Researcher: The chemical problem is a mostly helical surface that mixes greasy and aromatic side chains with acidic ones, so an antibody must cover the former without stranding the charges. The target is a DUF4911 domain-containing protein from Desulfobacterales.

Its sequence: MSTRKSYYRINRNQICFVRFILEAYEGIALMRTINAKKGIIEIMTAPGCENDVDEILHSLSQSIKMIPINGEQYNDE

The starting antibody Fv: VH: EVQLVESGGGLVQPGGSLRLSCAASGFTFSTRHMSWVRQAPGKGLEWVSLITYNGRTLYADSVKGRFIISRDNSKNTLYLQMNSLRAEDTAVYYCAREKPLLKYSVWGQGTTVTVSS VL: DIQLTQSPSFLSASVGDRVTITCRASQGDNTFFAWYQQKPGKAPKLLIYGASSLQSGVPSRFSGSGSGTEFKLTISSLQPEDFATYYCQQGDFFLVVTFGQGTRLEIK

Computed backbone of the complex, before any changes:
Amino acid sequence: MSTRKSYYRINRNQICFVRFILEAYEGIALMRTINAKKGIIEIMTAPGCENDVDEILHSLSQSIKMIPINGEQYNDE
Amino acid sequence: EVQLVESGGGLVQPGGSLRLSCAASGFTFSTRHMSWVRQAPGKGLEWVSLITYNGRTLYADSVKGRFIISRDNSKNTLYLQMNSLRAEDTAVYYCAREKPLLKYSVWGQGTTVTVSS
Amino acid sequence: DIQLTQSPSFLSASVGDRVTITCRASQGDNTFFAWYQQKPGKAPKLLIYGASSLQSGVPSRFSGSGSGTEFKLTISSLQPEDFATYYCQQGDFFLVVTFGQGTRLEIK
């Protein structure tokens, strides 16, 4: 089983907000800032936690604009 | 089956103390945030406290300094120590499991606390 | 400090009616929103999360909408089992939670 990685563009001013929220869920999801100026973030999802993390991301998207992007070039595996 | 079962409610005098317990089963307790939510007779829901999976605590202003939330992950149990009780603390107290973000999809049946002379 | 105000506080309607309950928040940014149903003597039941997402097992006649500081719960065709009190709930990124005061829905 492997960690799922997904990528988003968000308002750069909201990176700290998203990080703070996800730190409460470090058992199932982790955030990495890929490009702070462009607002690009990576969300790593623990195996088997995909539904819970998708619900987190959906809830966040109701409060902030989260644009899914292709992040294959940022995958360091 | 996912279950939460509250216990420890009862009648107590103002200024007294009471400890509530919530026994959890059917899920991995140690990875979940947990909350207490109360409801006074004939009134609405009031969030009381949250404890994160790793032990950080938050309280509503109305109980801060008097109530202490805690958890024992080895026993799959959530606690609420209620001190300096007041008449306005009279309520049904629910244990609830947080599902990200800040939604409560699993609730216990509640335990009743009555603060009366 | 987040304040949630529901309107109306009380609503009487007939089976088959379309019903809308509104929740207004004092703050809208960096917050998360949900709706609950509570029947007498029972624990609350989650209906809607993320402002508009339907919780598993909830009938499709329930829907949520809104953003910012104003949110609505709609029941498209009221059924007899929908007699209940409805609560909105908001959480913020500091994990603080607030409930609205409730809307009691009675079926005529």
């Amino acid at each position: 089983m492997s960690t799922r990685k997904s990528y988003y563009r968000i308002n750069r001013n909201q990176i700290c907000f998203v990080r703070f929220i996800l730190e409460a869920y470090e058992g199932i999801a982790l955030m990495r800032t890929i490009n702070a100026k462009k607002g690009i973030i990576e969300i790593m999802t623990a195996p088997g936690c995909e539904n819970d993390v998708d619900e987190i991301l959906h809830s966040l998207s109701q409060s902030i604009k989260m644009i899914p992007i292709n992040g294959e070039q940022y995958n360091d595996e | 089956e996912v279950q939460l079962v509250e216990s420890g409610g009862g009648l107590v005098q103002p200024g007294g103390s009471l400890r509530l317990s919530c026994a959890a089963s059917g899920f991995t307790f140690s990875t979940r945030h947990m909350s207490w939510v109360r409801q006074a007779p004939g009134k609405g829901l009031e969030w009381v406290s949250l404890i994160t999976y790793n032990g950080r605590t938050l309280y509503a202003d109305s109980v801060k300094g008097r109530f202490i939330i805690s958890r024992d992950n080895s026993k799959n149990t959530l606690y609420l120590q209620m001190n300096s009780l007041r008449a306005e603390d009279t309520a049904v107290y629910y244990c609830a499991r947080e599902k990200p973000l800040l939604k409560y999809s699993v609730w216990g049946q509640g335990t009743t606390v009555t603060v009366s002379s | 400090d987040i304040q949630l105000t529901q309107s109306p506080s009380f609503l009487s309607a007939s089976v088959g009616d379309r019903v809308t309950i509104t929740c207004r928040a004092s703050q809208g940014d960096n917050t998360f929103f949900a709706w609950y149903q509570q029947k007498p003597g029972k624990a609350p039941k989650l209906l809607i999360y993320g402002a508009s997402s339907l919780q598993s097992g909830v009938p499709s006649r329930f829907s949520g909408s809104g953003s910012g500081t104003e949110f609505k719960l709609t029941i498209s065709s009221l059924q007899p089992e929908d007699f209940a009190t409805y609560y909105c709930q908001q959480g913020d990124f500091f994990l603080v939670v607030t409930f609205g005061q409730g809307t009691r829905l009675e079926i005529k």

Modeller: All structures and binding outcomes here are computed, not measured. H: and L: mark the antibody's heavy and light chains, and unprefixed residues are the target's. Numbering runs sequentially along each chain, without an antibody scheme.

Researcher: Does L:p.Asn30Phe/p.Thr31Asn/p.Ser53Leu sacrifice binding strength?

Modeller: No, predicted strength is about preserved, and the starting design remains the current lead. In CDR-L1, L:Phe30 keeps the asparagine's contact with Phe17 and adds Ser63, but L:Asn31 loses the threonine's backbone hydrogen bond to Ser63. In CDR-L2, L:Leu53 cannot hydrogen-bond to His58 as serine does. Gains and losses may cancel.

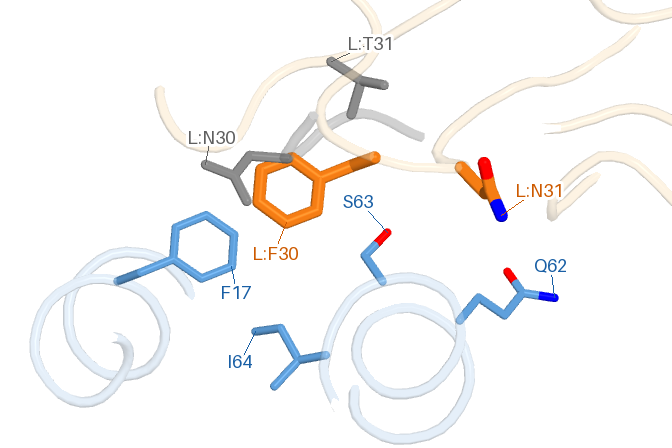
L:p.Asn30Phe/p.Thr31Asn near Phe17, Gln62, Ser63 and Ile64, with old side chains gray, new ones orange and target residues blue. Dashes in these pictures mark polar contacts in a single prediction; only those that persist from model to model count as bonds in the text.

Researcher: How should H:p.Pro100Ile rank against the current lead?

Modeller: Below it, by prediction. H:Pro100, in CDR-H3, rests against Tyr25 and Ile56. The mutant has no dependable placement, so its contacts are unknown. Isoleucine is also hydrophobic, which suggests that proline's compact ring or backbone restraint is what matters.

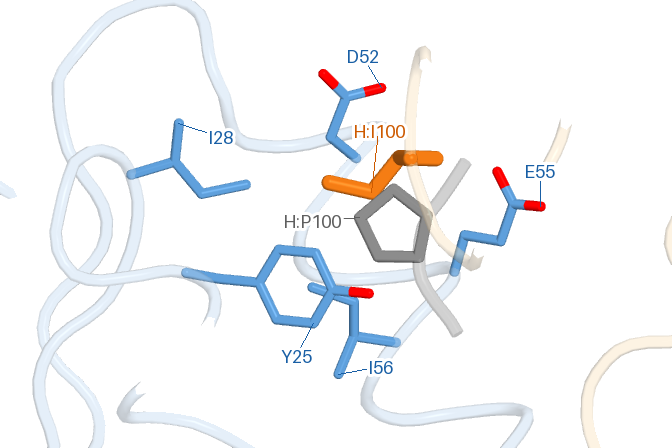
H:p.Pro100Ile with Tyr25, Ile28, Asp52, Glu55 and Ile56.

Researcher: What does H:p.Glu98Gly do to the strength of the complex?

Modeller: It is predicted to weaken it, leaving the binding arrangement uncertain. H:Glu98, at the base of CDR-H3, lies against Tyr25 and hydrogen-bonds to it. A carboxylate suits a tyrosine hydroxyl, whereas glycine offers no side chain and may loosen the loop.

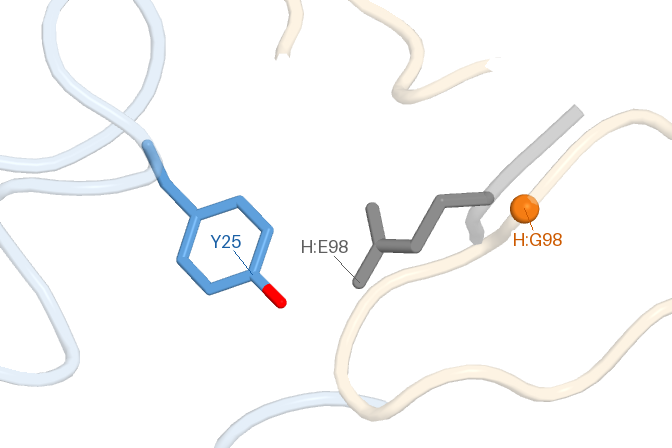
H:p.Glu98Gly with Tyr25.

Researcher: If we swap in H:p.Lys99Ile/p.Leu101Phe with L:p.Leu95Ser, does the antibody hold on any differently?

Modeller: Yes, it is expected to lose some hold. In the current lead, H:Lys99 forms a salt bridge with Glu55, H:Leu101 nestles among Ile21, Tyr25, Ile56, Ser59 and Leu60, and L:Leu95 in CDR-L3 grazes Ala24. The mutant cannot be placed reliably. Lost charge pairing or crowding by phenylalanine could be responsible, but no edit is isolated.

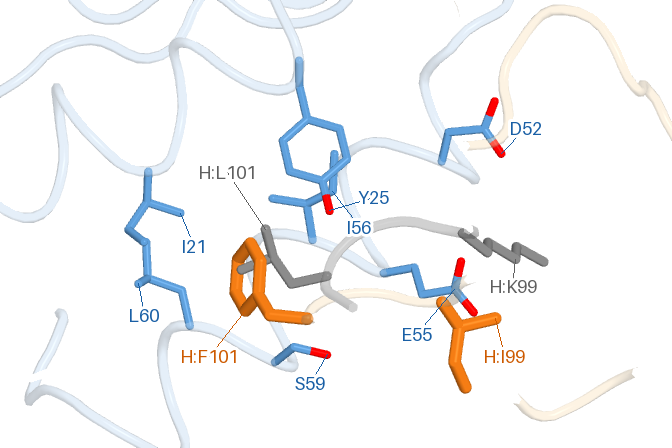
H:p.Lys99Ile/p.Leu101Phe with Ile21, Tyr25, Asp52, Glu55, Ile56, Ser59 and Leu60.

Researcher: Does H:p.Leu101Pro cost binding strength?

Modeller: No, predicted strength improves, and this mutant becomes the current lead. The antibody shifts, and H:Pro101 meets just Glu55 and Ile56 in place of leucine's broad patch. H:Tyr53 gains a hydrogen bond to Glu26 and H:Pro100 reaches Ile28 and Asp52, while the salt bridges from H:Arg32 to Asp52 and H:Lys99 to Glu55 disappear. Contacts alone don't explain the gain; adjacent prolines may stiffen CDR-H3 in a useful shape.

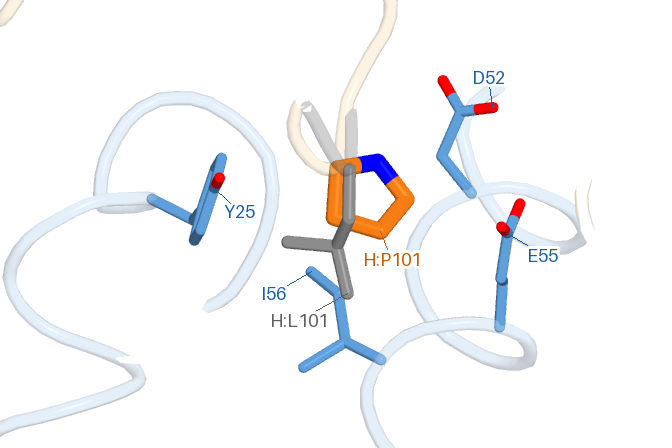
H:p.Leu101Pro with Tyr25, Asp52, Glu55 and Ile56, the old binder overlaid on the new pose.

Researcher: Where does H:p.Pro100Asn/p.Pro101Lys with L:p.Asn30Ser rank?

Modeller: Far below the current lead in the predictions, with no trustworthy placement. It removes both prolines, which together cover Tyr25, Ile28, Asp52, Glu55 and Ile56, and replaces L:Asn30, which now hydrogen-bonds to Ser63. Flexible polar residues plausibly undo the loop's shape, though the light-chain edit may contribute.

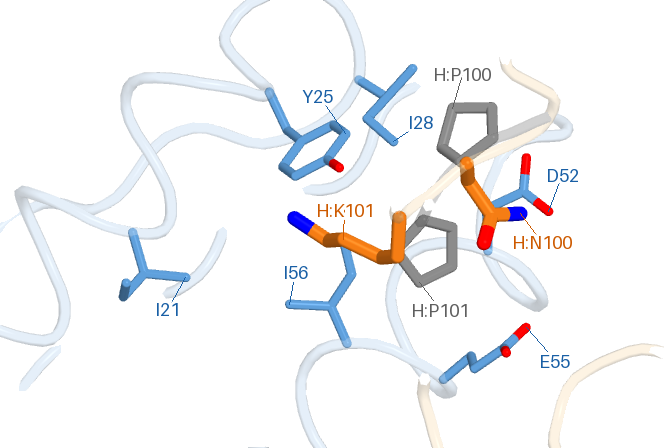
H:p.Pro100Asn/p.Pro101Lys laid onto the earlier design's pose, with Ile21, Tyr25, Ile28, Asp52, Glu55 and Ile56.

Researcher: What do H:p.Arg56Leu/p.Pro101Tyr and L:p.Leu95Val together do to the complex?

Modeller: They greatly weaken it in the model, and its geometry becomes unclear. In the current lead, H:Arg56 in CDR-H2 only brushes Phe20, L:Leu95 contacts Ala24, and H:Pro101 sits against Glu55 and Ile56. A bulky tyrosine may not fit the proline's place, but the blame cannot be divided.

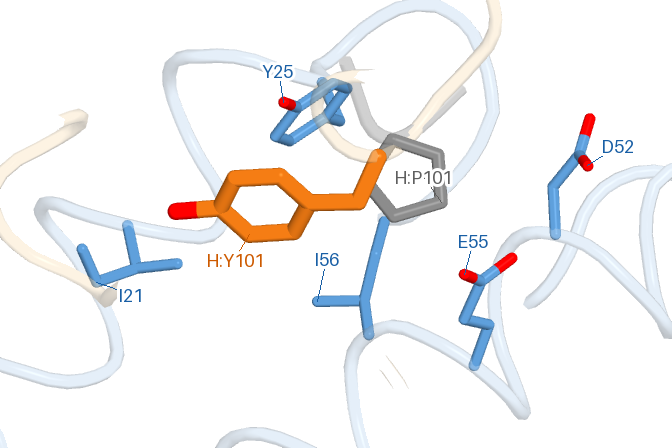
H:p.Pro101Tyr with Ile21, Tyr25, Asp52, Glu55 and Ile56.

Researcher: With H:p.Lys103Ser, does the antibody hold on any differently?

Modeller: Yes, its predicted hold is far weaker, and no convincing arrangement emerges. H:Lys103 in CDR-H3 supplies the current lead's salt bridge to Glu55. Serine is short and neutral, so it probably leaves that acid unpaired at the interface.

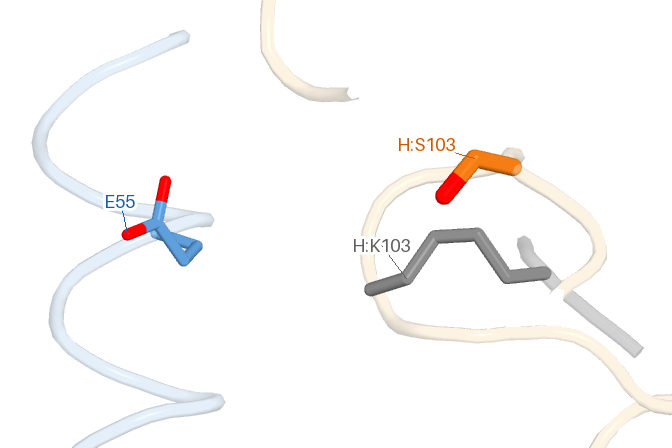
H:p.Lys103Ser with Glu55.

Researcher: Does L:p.Phe93Glu sacrifice strength?

Modeller: Yes, predicted strength falls. L:Phe93 in CDR-L3 lies against Ile21, Ser59 and Leu60. The antibody shifts, putting the glutamate among Phe17, Phe20 and Ile21, where burying a charge is likely costly. H:Lys99 regains its salt bridge, but the hydrogen bonds from H:Tyr53 to Glu26 and L:Asn30 to Ser63 go.

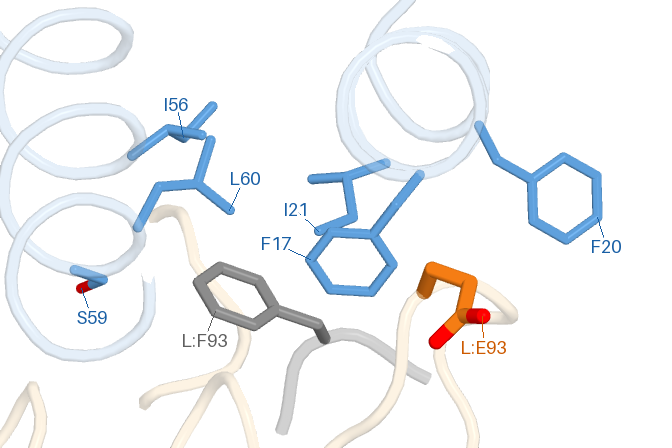
L:p.Phe93Glu with Phe17, Phe20, Ile21, Ile56, Ser59 and Leu60.

Researcher: How does L:p.Leu95Thr compare with the current lead?

Modeller: It ranks lower in predicted binding. Leucine touches Ala24, while the smaller, more polar threonine makes no lasting target contact. The antibody moves: H:Tyr53 finds Gly27, but H:His33 loses its packing against Ala24 and H:Pro100 leaves Ile28. Position 95 appears to need hydrophobic reach.

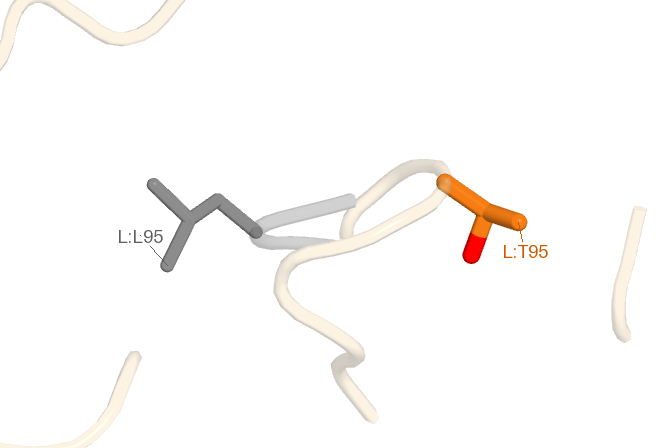
L:p.Leu95Thr, the old binder overlaid on the new pose, with no target residue close enough to draw.

Researcher: What is the effect of H:p.Tyr104Phe with L:p.Asn30Tyr/p.Leu95Phe on the complex?

Modeller: They are predicted to strengthen it, and all three carry forward in the current lead. L:Tyr30 keeps the backbone hydrogen bond to Ser63, lies against Phe17 and Ile64, and hydrogen-bonds to Gln14, using both its ring and its polarity. L:Phe95 extends from Ala24 to Tyr25. H:Tyr104, in CDR-H3, has no stable target contact, nor does its replacement. Elsewhere, H:Lys99 pairs with Glu55 again and H:Tyr53 loses Glu26. The light-chain rings are plausible contributors, but neither is isolated.

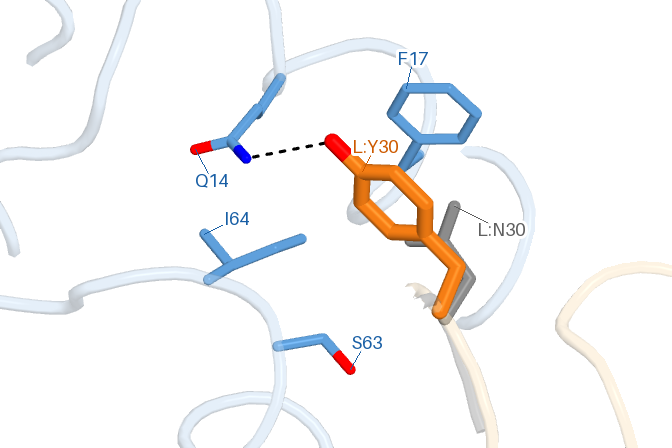
L:p.Asn30Tyr with Gln14, Phe17, Ser63 and Ile64, the old binder overlaid on the new pose.

Researcher: If we put L:p.Phe93Glu into this background, does the hold change?

Modeller: Yes, the modelled hold weakens. Phenylalanine here covers Phe17, Ile21 and Leu60, and glutamate keeps only Phe17. L:Tyr30 also loses its hydrogen bonds to Gln14 and Ser63. New ones from L:Ser52 to Gln62 and L:Ser53 to His58 apparently cannot compensate.

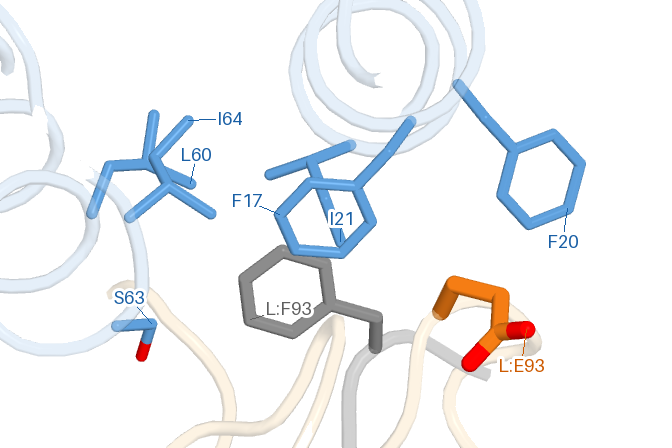
L:p.Phe93Glu with Phe17, Phe20, Ile21, Leu60, Ser63 and Ile64.

Researcher: Does L:p.Phe32Leu give up any strength?

Modeller: Yes, according to the prediction. L:Phe32 in CDR-L1 spans Ile21, Ser59 and Leu60, while leucine merely skims Ser59. L:Tyr30 loses its bond to Gln14, although H:Tyr53 recovers Glu26. Hydrophobicity alone seems insufficient without the ring's size and flat face.

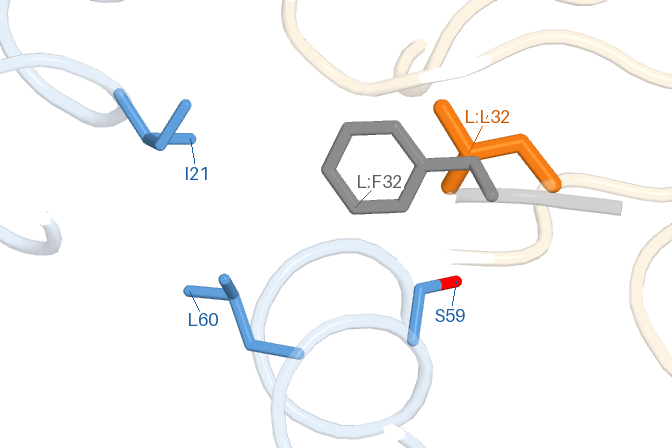
L:p.Phe32Leu with Ile21, Ser59 and Leu60.

Researcher: How should H:p.Pro100Leu be ranked?

Modeller: Far below the current lead in computed binding. Proline contacts Tyr25 and Ile56, and the leucine mutant has no credible placement. As with isoleucine, a larger greasy side chain does not substitute, again pointing to shape or rigidity.

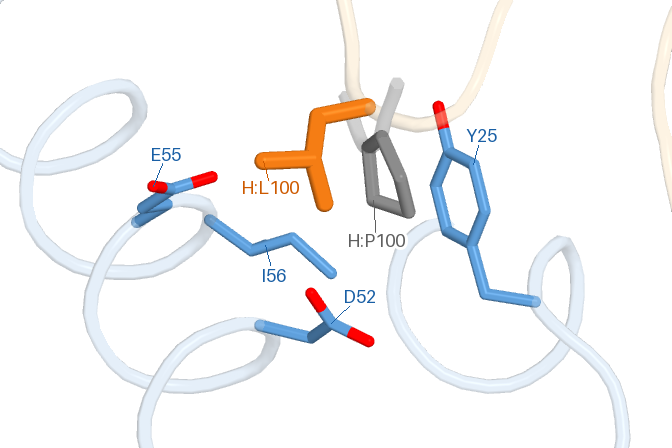
H:p.Pro100Leu with Tyr25, Asp52, Glu55 and Ile56.

Researcher: What does H:p.Tyr53Ile do to the strength of the complex?

Modeller: It strengthens it in the predictions, making this the current lead. In CDR-H2, tyrosine rests on Ala24, whereas isoleucine meets Tyr25. H:Thr31 now reaches Ile28, H:Pro100 touches Asp52, and H:Asn54 hydrogen-bonds to the Glu23 backbone, although H:His33 loses its bond to the Ala24 backbone. The smaller side chain may let the heavy-chain loops settle closer.

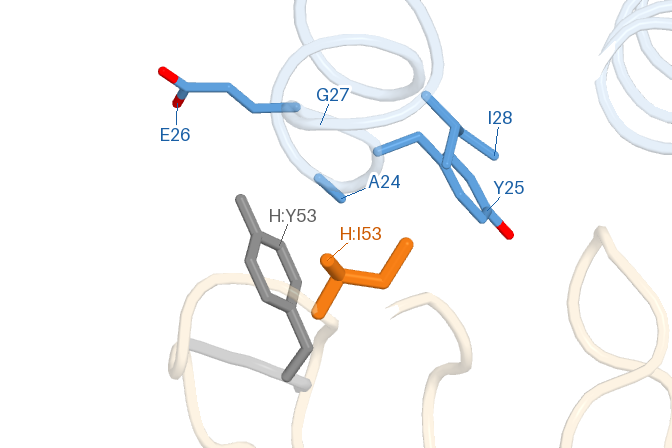
H:p.Tyr53Ile with Ala24, Tyr25, Glu26, Gly27 and Ile28.

Researcher: And with L:p.Phe93Glu on this current lead, does the antibody hold on differently?

Modeller: Yes, it is expected to hold less well. Glutamate again keeps Phe17 but abandons Ile21 and Leu60, and L:Tyr30 loses its bonds to Gln14 and Ser63. H:His33 regains its Ala24 bond and H:Lys103 bonds to Ser59, but polar gains seem a poor trade for hydrophobic cover.

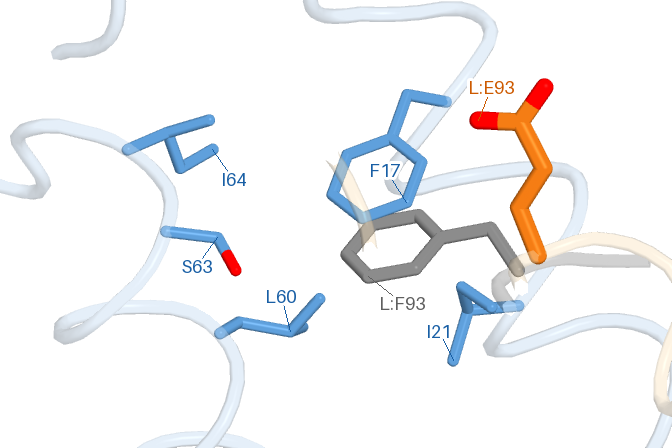
L:p.Phe93Glu with Phe17, Ile21, Leu60, Ser63 and Ile64.

Researcher: Which design comes out best overall?

Modeller: The one carrying H:p.Tyr53Ile/p.Leu101Pro/p.Tyr104Phe and L:p.Asn30Tyr/p.Leu95Phe. Its predicted binding is far better than the starting design's, with moderate confidence in the interface.

Its sequence: VH: EVQLVESGGGLVQPGGSLRLSCAASGFTFSTRHMSWVRQAPGKGLEWVSLITINGRTLYADSVKGRFIISRDNSKNTLYLQMNSLRAEDTAVYYCAREKPPLKFSVWGQGTTVTVSS VL: DIQLTQSPSFLSASVGDRVTITCRASQGDYTFFAWYQQKPGKAPKLLIYGASSLQSGVPSRFSGSGSGTEFKLTISSLQPEDFATYYCQQGDFFFVVTFGQGTRLEIK

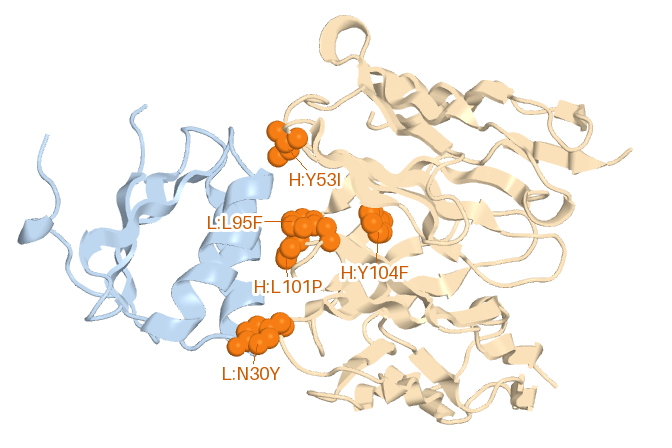
The whole final complex, target pale blue and binder pale orange, with side chains that differ from the start as orange spheres.

Researcher: So what does this target want from a binder?

Modeller: The predictions favor light-chain aromatics over the hydrophobic patch: L:Phe32 and L:Phe93 across Ile21 and Leu60, L:Phe94 on Phe20, L:Phe95 reaching Ala24 and Tyr25, and L:Tyr30 covering Phe17 while hydrogen-bonding at the rim. The last two residues arrive together, so their individual worth is uncertain.

On the heavy chain, they favor prolines at H:100 and H:101 against Ile56, with H:Glu98 hydrogen-bonding to Tyr25 and the compact H:Ile53 beside that ring. Positive partners suit the acids. H:Arg32 pairs with Asp52 in the final model, and H:Lys103 is worth keeping, although its earlier bridge to Glu55 is not evident there.

They disfavor an acid at L:93, smaller side chains at L:32 or L:95, glycine at H:98, serine at H:103, and replacing either proline, even with something greasier.